User: The target is a lysine-specific metallo-endopeptidase domain-containing protein from Bacteriovoracales, possibly just one domain of it.

Target sequence: MKYLVLLMLTLNANAAIFVSNTCSEDQKEMLIKDTQKSRADMKSIIKDLRQYKKQNPYMNNNIEKKINKAIVVMKCSLARTYWTKHKCVEPYGGAIAYTYAVIGKTVYITPSYWDYDIEGRQGIVLHELTHKCGTGDADYFWTHKPKDTNGTPWSDIADTYRYWQQNGTCIPELDC

Starting nanobody, numbered sequentially along the chain: EVQLVESGGGLVQAGGSLRLSCVASGITSNLEFMAWYRQPPGNERDWVATIFDDDTFYADSVKGRFTVSRDNAKNTLYLQMNSLEPEDTATYYCWDDERQIWGQGTLVTVSS

Structure prediction before any mutation:
């Protein structure tokens, strides 16, 4: 028992993906895969944003600020995947998944999460992670492309990052 | 072969300070994406701080007290820990994300 626990902890330390026993074994496996994919996608988005800055050295200062913020949001979100816990919970107000923006390390996964395909699930997890990293819900980009909304820059809107994960990185003022 | 070795842990009184070091050996590129984690006795490993390029990120419990930094010329990651509390007692580990490796840890004990 004790040696098996130590062995499993050392093996899982390299993956560092925490899933509560409130999730089934199949749900745990899917959340691990979703998180691994989200890590790869965040690294890819950071790479795209860096490449965009290199290719556009004279871009508008306001646009550059938003790109810099987006890189910071992605770096922060990526780092948090190494200690964020996933907990499977009962339905909550129609939410697919949720976090408490300021406090805690838990992403709460409702039954509605499993109604989505792999791409949709990964987008939901990424969206919720960015709330820990300075984003809010000023808009949702299900039916339109990312944009500044009511004085909130798109880099501060969580759904920008879900949209990019699913549709590719694009800069709203330039090529969205 | 790349290895991370932490040092600077020890016994310290509450309110005191320590500076941890994590020396990377056998590397061929900069320490772009590095982090500190800690494992309190009997608990799971918790994130403490990350440095990614020149950007730093901190767990809420350590903001304003801890500072992560890096010296690429010395291949060393640092954690400056000030205003230490007993709840900071843990084994501290460094993590290199590019190479996906952990250090072996250094024990910090904060007495009341």
């Amino acid at each position: 028992m004790k040696y098996l626990v130590l062995l499993m902890l050392t093996l899982n330390a390299n993956a560092a993906i925490f899933v509560s026993n409130t999730c089934s074994e199949d749900q745990k496996e899917m959340l691990i895969k979703d998180t691994q994919k989200s890590r790869a996608d965040m690294k890819s988005i950071i790479k795209d944003l860096r490449q965009y800055k290199k290719q556009n050295p004279y871009m508008n200062n306001n646009i550059e600020k938003k790109i810099n913020k987006a890189i910071v949001v992605m770096k922060c979100s990526l780092a948090r995947t190494y200690w964020t816990k996933h907990k499977c919970v009962e339905p909550y107000g129609g939410a697919i998944a949720y976090t408490y923006a300021v406090i805690g390390k838990t992403v709460y996964i409702t039954p509605s999460y499993w109604d989505y395909d792999i791409e949709g699930r990964q987008g939901i997890v990424l969206h919720e992670l960015t709330h820990k990293c300075g984003t809010g819900d000023a808009d949702y980009f299900w039916t339109h492309k990312p944009k500044d909304t009511n004085g909130t820059p798109w880099s501060d809107i969580a759904d920008t990052y879900r949209y990019w994960q699913q549709n590719g990185t694009c800069i709203p003022e330039l090529d969205c | 072969e790349v290895q991370l070795v932490e040092s600077g842990g020890g016994l310290v009184q509450a309110g005191g300070s320590l500076r941890l070091s994590c020396v990377a050996s056998g590397i061929t590129s900069n320490l772009e994406f590095m982090a500190w984690y800690r494992q309190p006795p009997g608990n799971e490993r918790d994130w403490v701080a990350t440095i990614f390029d020149d950007d730093t990120f901190y767990a809420d419990s350590v903001k304003g007290r801890f500072t992560v930094s890096r010296d690429n010329a010395k291949n060393t990651l640092y954690l400056q820990m000030n205003s230490l509390e007993p709840e900071d007692t843990a084994t501290y580990y460094c993590w290199d994300d590019e190479r996906q490796i952990w250090g072996q840890g250094t024990l910090v004990t904060v007495s009341s």

Expert: All structures and outcomes here are computational predictions, so effects on binding are plausible estimates, not measured results.

User: The first step is Phe57Leu, in the binder's CDR2. What happens?

Expert: It scores far below the starting design. Phe57 rests against the target's Lys75 and Cys76, whereas the leucine variant cannot be placed reliably. The broad aromatic ring probably supplies surface that leucine cannot match.

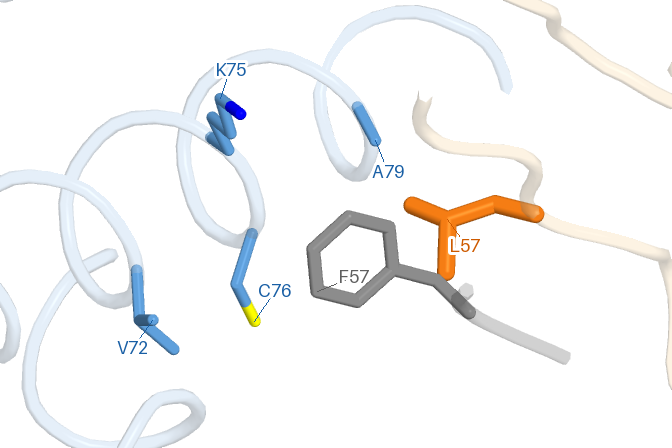
Phe57Leu near target Lys75 and Cys76, with the old side chain gray, the new one orange and target residues blue. Each close-up shows one of several predicted models, with close polar atoms joined by dashes; the description keeps to bonds found in a majority of the models.

User: What about Glu32Asp with Asp55Asn?

Expert: The pair is predicted to be harmless, with no gain, so the starting design stays. Binder Glu32 only grazes target Arg50, and aspartate makes no lasting contact. Asn55 replaces a salt bridge to target Lys75 with a hydrogen bond and packing, suggesting that this charge is dispensable.

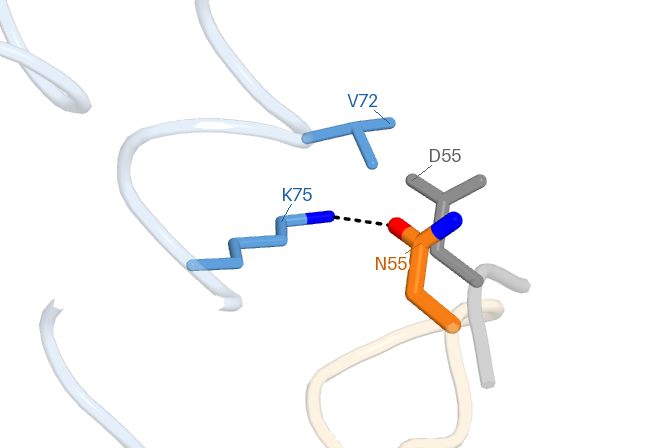
Asp55Asn beside target Val72 and Lys75.

User: And Trp95Ile with Asp97Ser, in CDR3?

Expert: They underperform badly in silico. Originally, Trp95 leans on target Tyr82, while Asp97 hydrogen-bonds to that tyrosine and forms a salt bridge with target Lys43. The variant has no dependable binding mode, and either edit could be responsible.

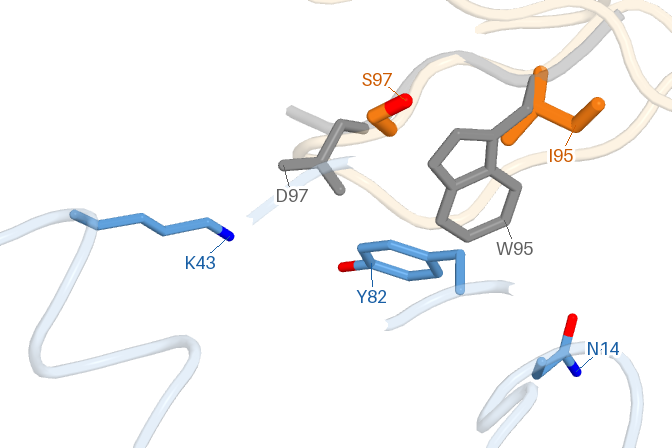
Trp95Ile and Asp97Ser near target Lys43 and Tyr82, laid onto the earlier design's pose.

User: How does Asp97Gly fare alone?

Expert: It is predicted to be very harmful, and the model finds no convincing complex. Glycine has no side chain to reach target Lys43 or Tyr82, and it may also loosen the loop. This points to Asp97 as an anchor.

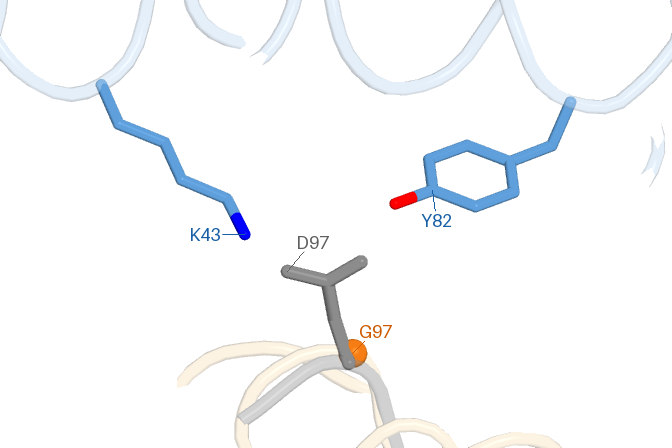
Asp97Gly near target Lys43 and Tyr82, laid onto the earlier design's pose.

User: Suppose Asp55Ser is combined with Phe57Leu?

Expert: That scores far below the starting design. The edits remove a carboxylate paired with target Lys75 and a ring touching Lys75 and Cys76, and the placement becomes uncertain. Phe57Leu alone causes a large drop, so we learn little about serine.

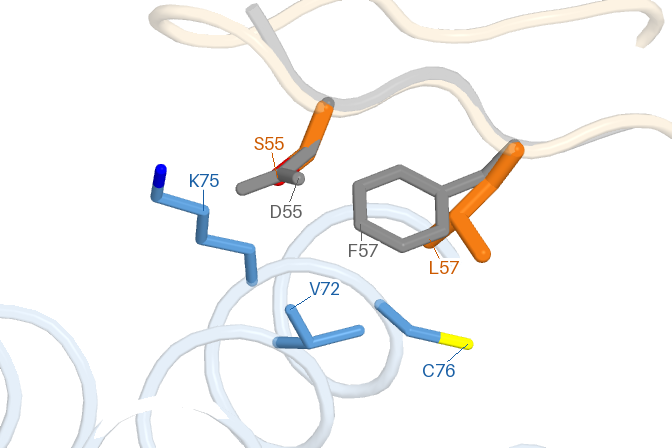
Asp55Ser and Phe57Leu near target Lys75 and Cys76, laid onto the earlier design's pose.

User: What do Met34Ala and Gln100Lys do?

Expert: Together they underperform in silico, leaving no trustworthy pose. Binder Met34 has no consistent target contact and Gln100 merely brushes target Lys43 and Tyr82, so lost contacts explain little. Alanine might weaken the nanobody's core, or the new lysine might repel Lys43.

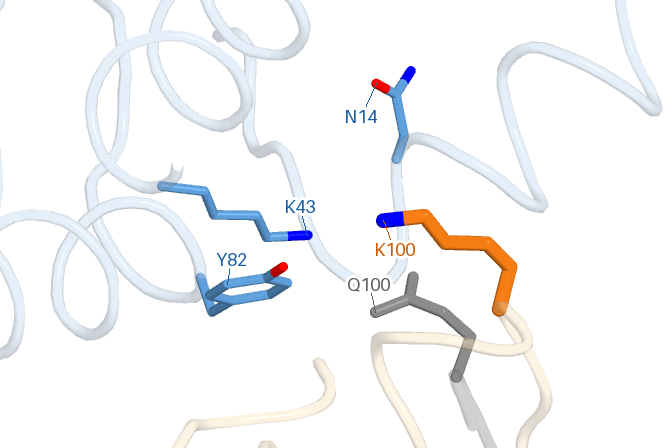
Gln100Lys near target Asn14, Lys43 and Tyr82.

User: How about Asp53Glu?

Expert: It scores about level with the starting design and is not kept. Glutamate preserves both salt bridges, to target Arg50 and Lys75, and adds some packing against Lys75. The site apparently has room for a longer side chain.

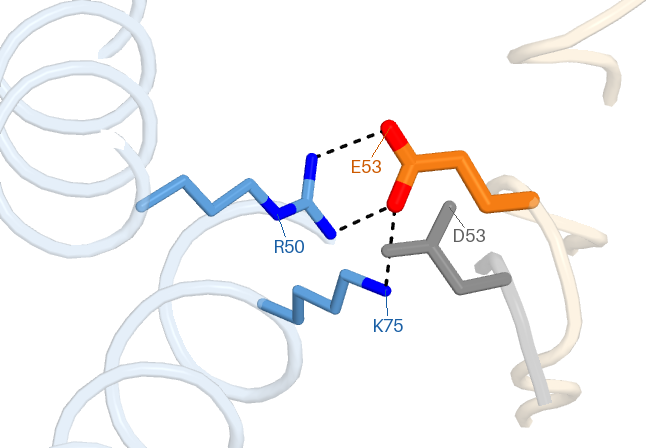
Asp53Glu with target Arg50 and Lys75.

User: And Asp55Glu with Asp97Glu?

Expert: These are predicted to be harmless, though no improvement. Glu55 loses the salt bridge to target Lys75 and only skims it and Val72. Glu97 keeps the Lys43 salt bridge and the Tyr82 hydrogen bond, and also lies against Tyr82. Here, either acid seems to serve at 97.

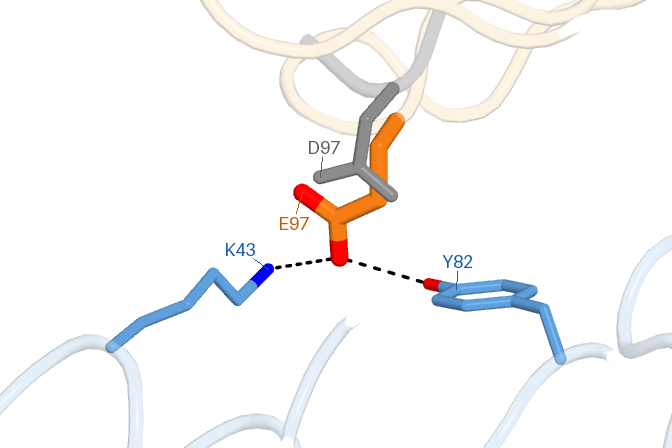
Asp97Glu with target Lys43 and Tyr82.

User: What comes of Thr50Leu with Asp53Gln?

Expert: This variant strongly outperforms the starting design in silico and becomes the best design so far. Thr50 touches target Ala79, while Leu50 reaches both Ala79 and Tyr82, plausibly filling this nonpolar patch better. Gln53 trades the salt bridges with target Arg50 and Lys75 for hydrogen bonds.

Elsewhere, binder Phe33 gains contact with target Lys43 and binder Trp95 with target Ala16, while binder Tyr37 loses its packing against Tyr82. The step does not reveal how the two edits share the credit.

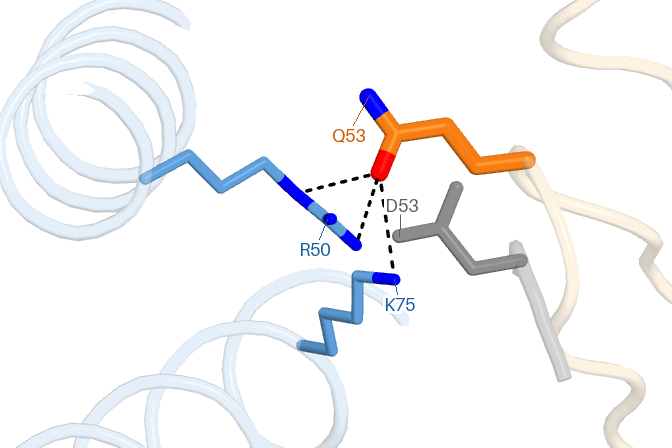
Asp53Gln with target Arg50 and Lys75.

User: What does Phe57Leu do on this background?

Expert: It scores below the best design so far. Phe57 now covers target Cys76 and Ala79, whereas leucine makes only glancing contact with Lys75 and Ala79. Binder Gln53 also loses its hydrogen bond to Lys75, although binder Tyr37 gains contact with target Ala16. Again, leucine seems too small.

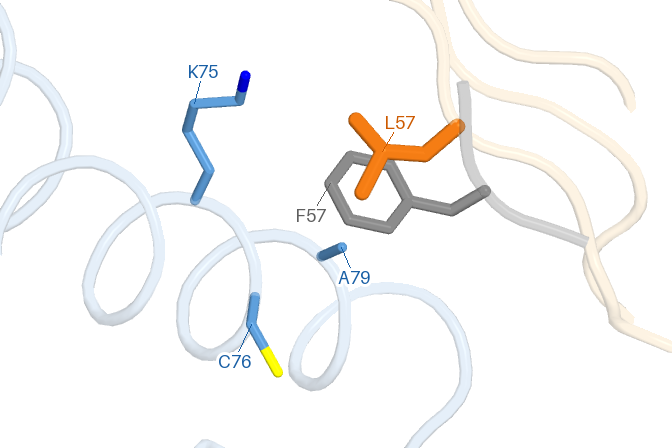
Phe57Leu near target Lys75, Cys76 and Ala79.

User: What about Phe52Tyr with Asp97Asn?

Expert: The combination is predicted to be very harmful. Tyr52 sits against target Lys75 and Leu78, just as phenylalanine does. Asn97 retains the hydrogen bond and packing with target Tyr82 but cannot form the Lys43 salt bridge. The missing charge is the likelier cause, though tyrosine's hydroxyl could contribute.

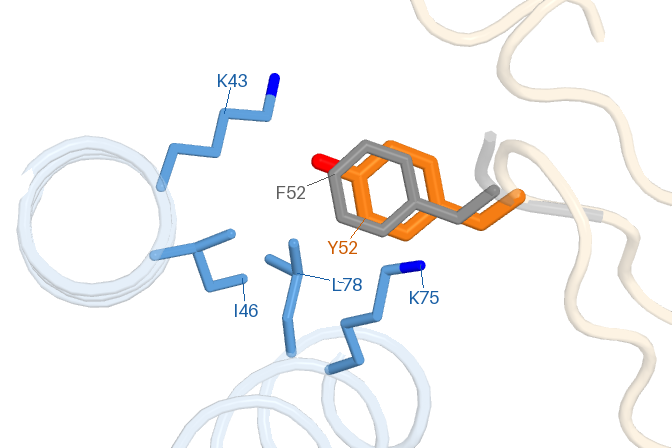
Phe52Tyr near target Lys43, Ile46, Lys75 and Leu78.

User: And Phe52Leu?

Expert: It scores above the best design so far and takes its place, carrying Leu50 and Gln53 along. Phe52 contacts target Lys75 and Leu78, while Leu52 nestles against Leu78, Ala79 and Tyr82. The smaller, branched side chain may fit this hydrophobic face of the helix better.

Binder Asp97 gains a salt bridge to target Arg39, Gln100 a hydrogen bond to target Gln36, and Tyr37 contact with target Ala16. These gains appear to outweigh the contacts lost by binder Phe33 with Tyr82, Gln53 with Lys75, and Phe57 with Cys76.

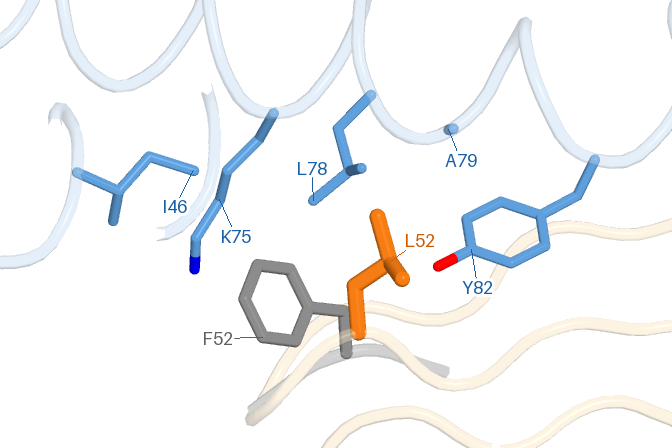
Phe52Leu near target Lys75, Leu78, Ala79 and Tyr82.

User: How does Asp97Tyr compare?

Expert: It underperforms severely in silico. Asp97 now pairs with target Arg39 and Lys43, besides hydrogen-bonding to and resting on Tyr82. A bulky, neutral tyrosine cannot reproduce those salt bridges, which may be why the model cannot settle on a complex.

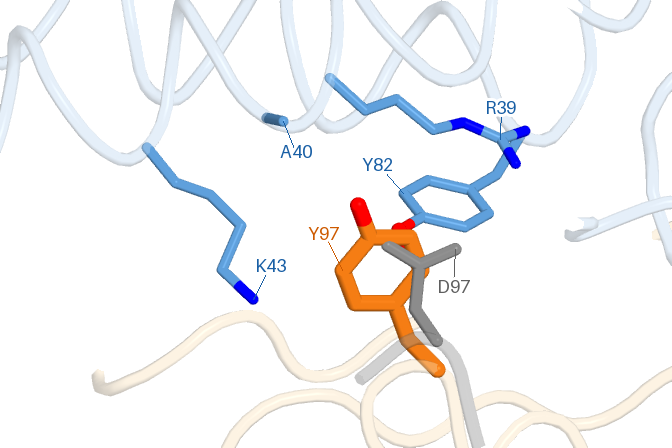
Asp97Tyr near target Arg39, Lys43 and Tyr82.

User: And Asp97Trp?

Expert: Tryptophan scores far below the best design so far, again with no reliable placement. It gives up the charge that suits target Arg39 and Lys43, and its large ring may crowd the space beside Tyr82.

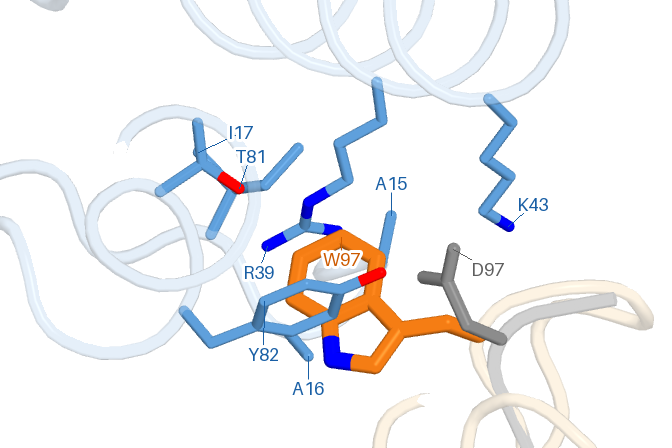
Asp97Trp near target Arg39, Lys43 and Tyr82, laid onto the earlier design's pose.

User: What happens with Leu52Met and Phe57Trp?

Expert: They are predicted to be harmless but bring no advantage, so neither is kept. Met52 holds on to target Leu78 and Ala79, exchanging Tyr82 for Lys75. Trp57 touches target Ala79 and Trp83, as Phe57 does. Both preserve hydrophobic coverage, which probably explains the tolerance.

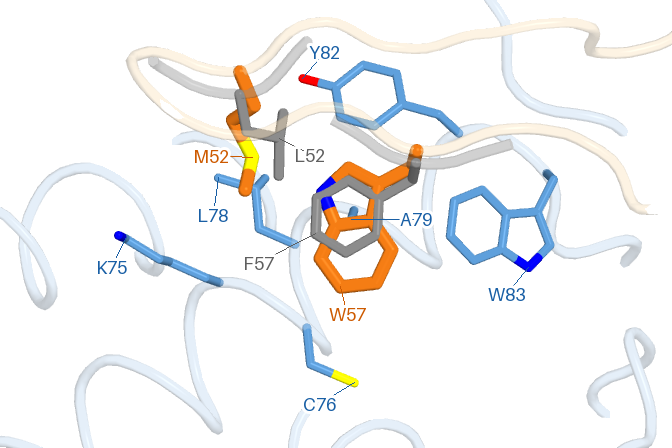
Leu52Met and Phe57Trp near target Lys75, Leu78, Ala79 and Trp83.

User: And Leu50Thr with Asp97Glu?

Expert: This pair scores far below the best design so far. Thr50 still touches target Tyr82 but loses Ala79. Glu97 keeps target Arg39 and Tyr82 but loses the Lys43 salt bridge. Binder Phe57 also parts from target Trp83, and a few new contacts elsewhere fail to compensate.

The earlier tolerance of Glu97 casts suspicion on removing Leu50, but the background has changed and both edits may matter.

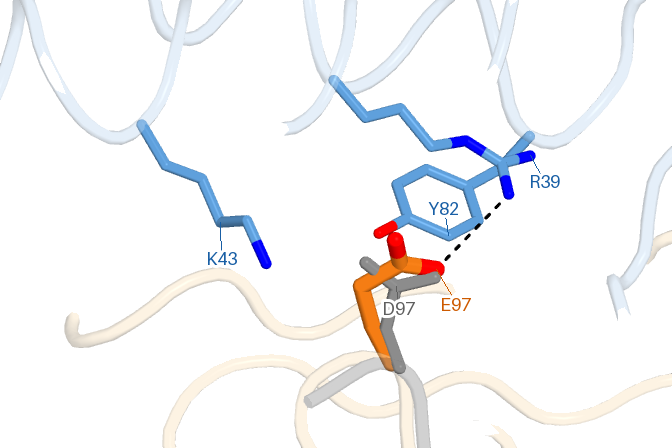
Asp97Glu near target Arg39, Lys43 and Tyr82.

User: Which design comes out best overall?

Expert: The one carrying Thr50Leu, Phe52Leu and Asp53Gln. It far outperforms the starting design in silico, and its interface is predicted with confidence.

Final sequence: EVQLVESGGGLVQAGGSLRLSCVASGITSNLEFMAWYRQPPGNERDWVALILQDDTFYADSVKGRFTVSRDNAKNTLYLQMNSLEPEDTATYYCWDDERQIWGQGTLVTVSS

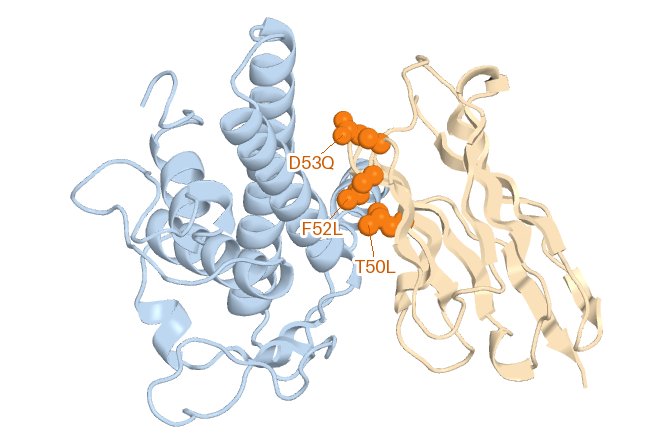
The whole final complex, with the target pale blue, the binder pale orange and side chains that differ from the start as orange spheres.

User: What does this target want from a binder?

Expert: The predictions favor hydrophobic coverage of the target helix bearing Leu78, Ala79, Tyr82 and Trp83. That means leucine at binder positions 50 and 52 and an aromatic ring at 57, with Met52 and Trp57 tolerated together. Binder Phe33, Tyr37, Trp47 and Trp95 surround this patch, though none is tested alone.

They also favor an acid at binder position 97, preferably aspartate, to engage target Arg39, Lys43 and Tyr82. Charge seems less important at 53 and 55, where neutral hydrogen-bonding side chains appear in variants that hold level or improve. In the final model, binder Asp54 pairs with target Arg50 and Lys75, Asp55 with Lys75, and Asp46 with Lys105.

The predictions argue against leucine at 57, against any of the uncharged replacements tried at 97, and against combining Leu50Thr with Asp97Glu or Met34Ala with Gln100Lys.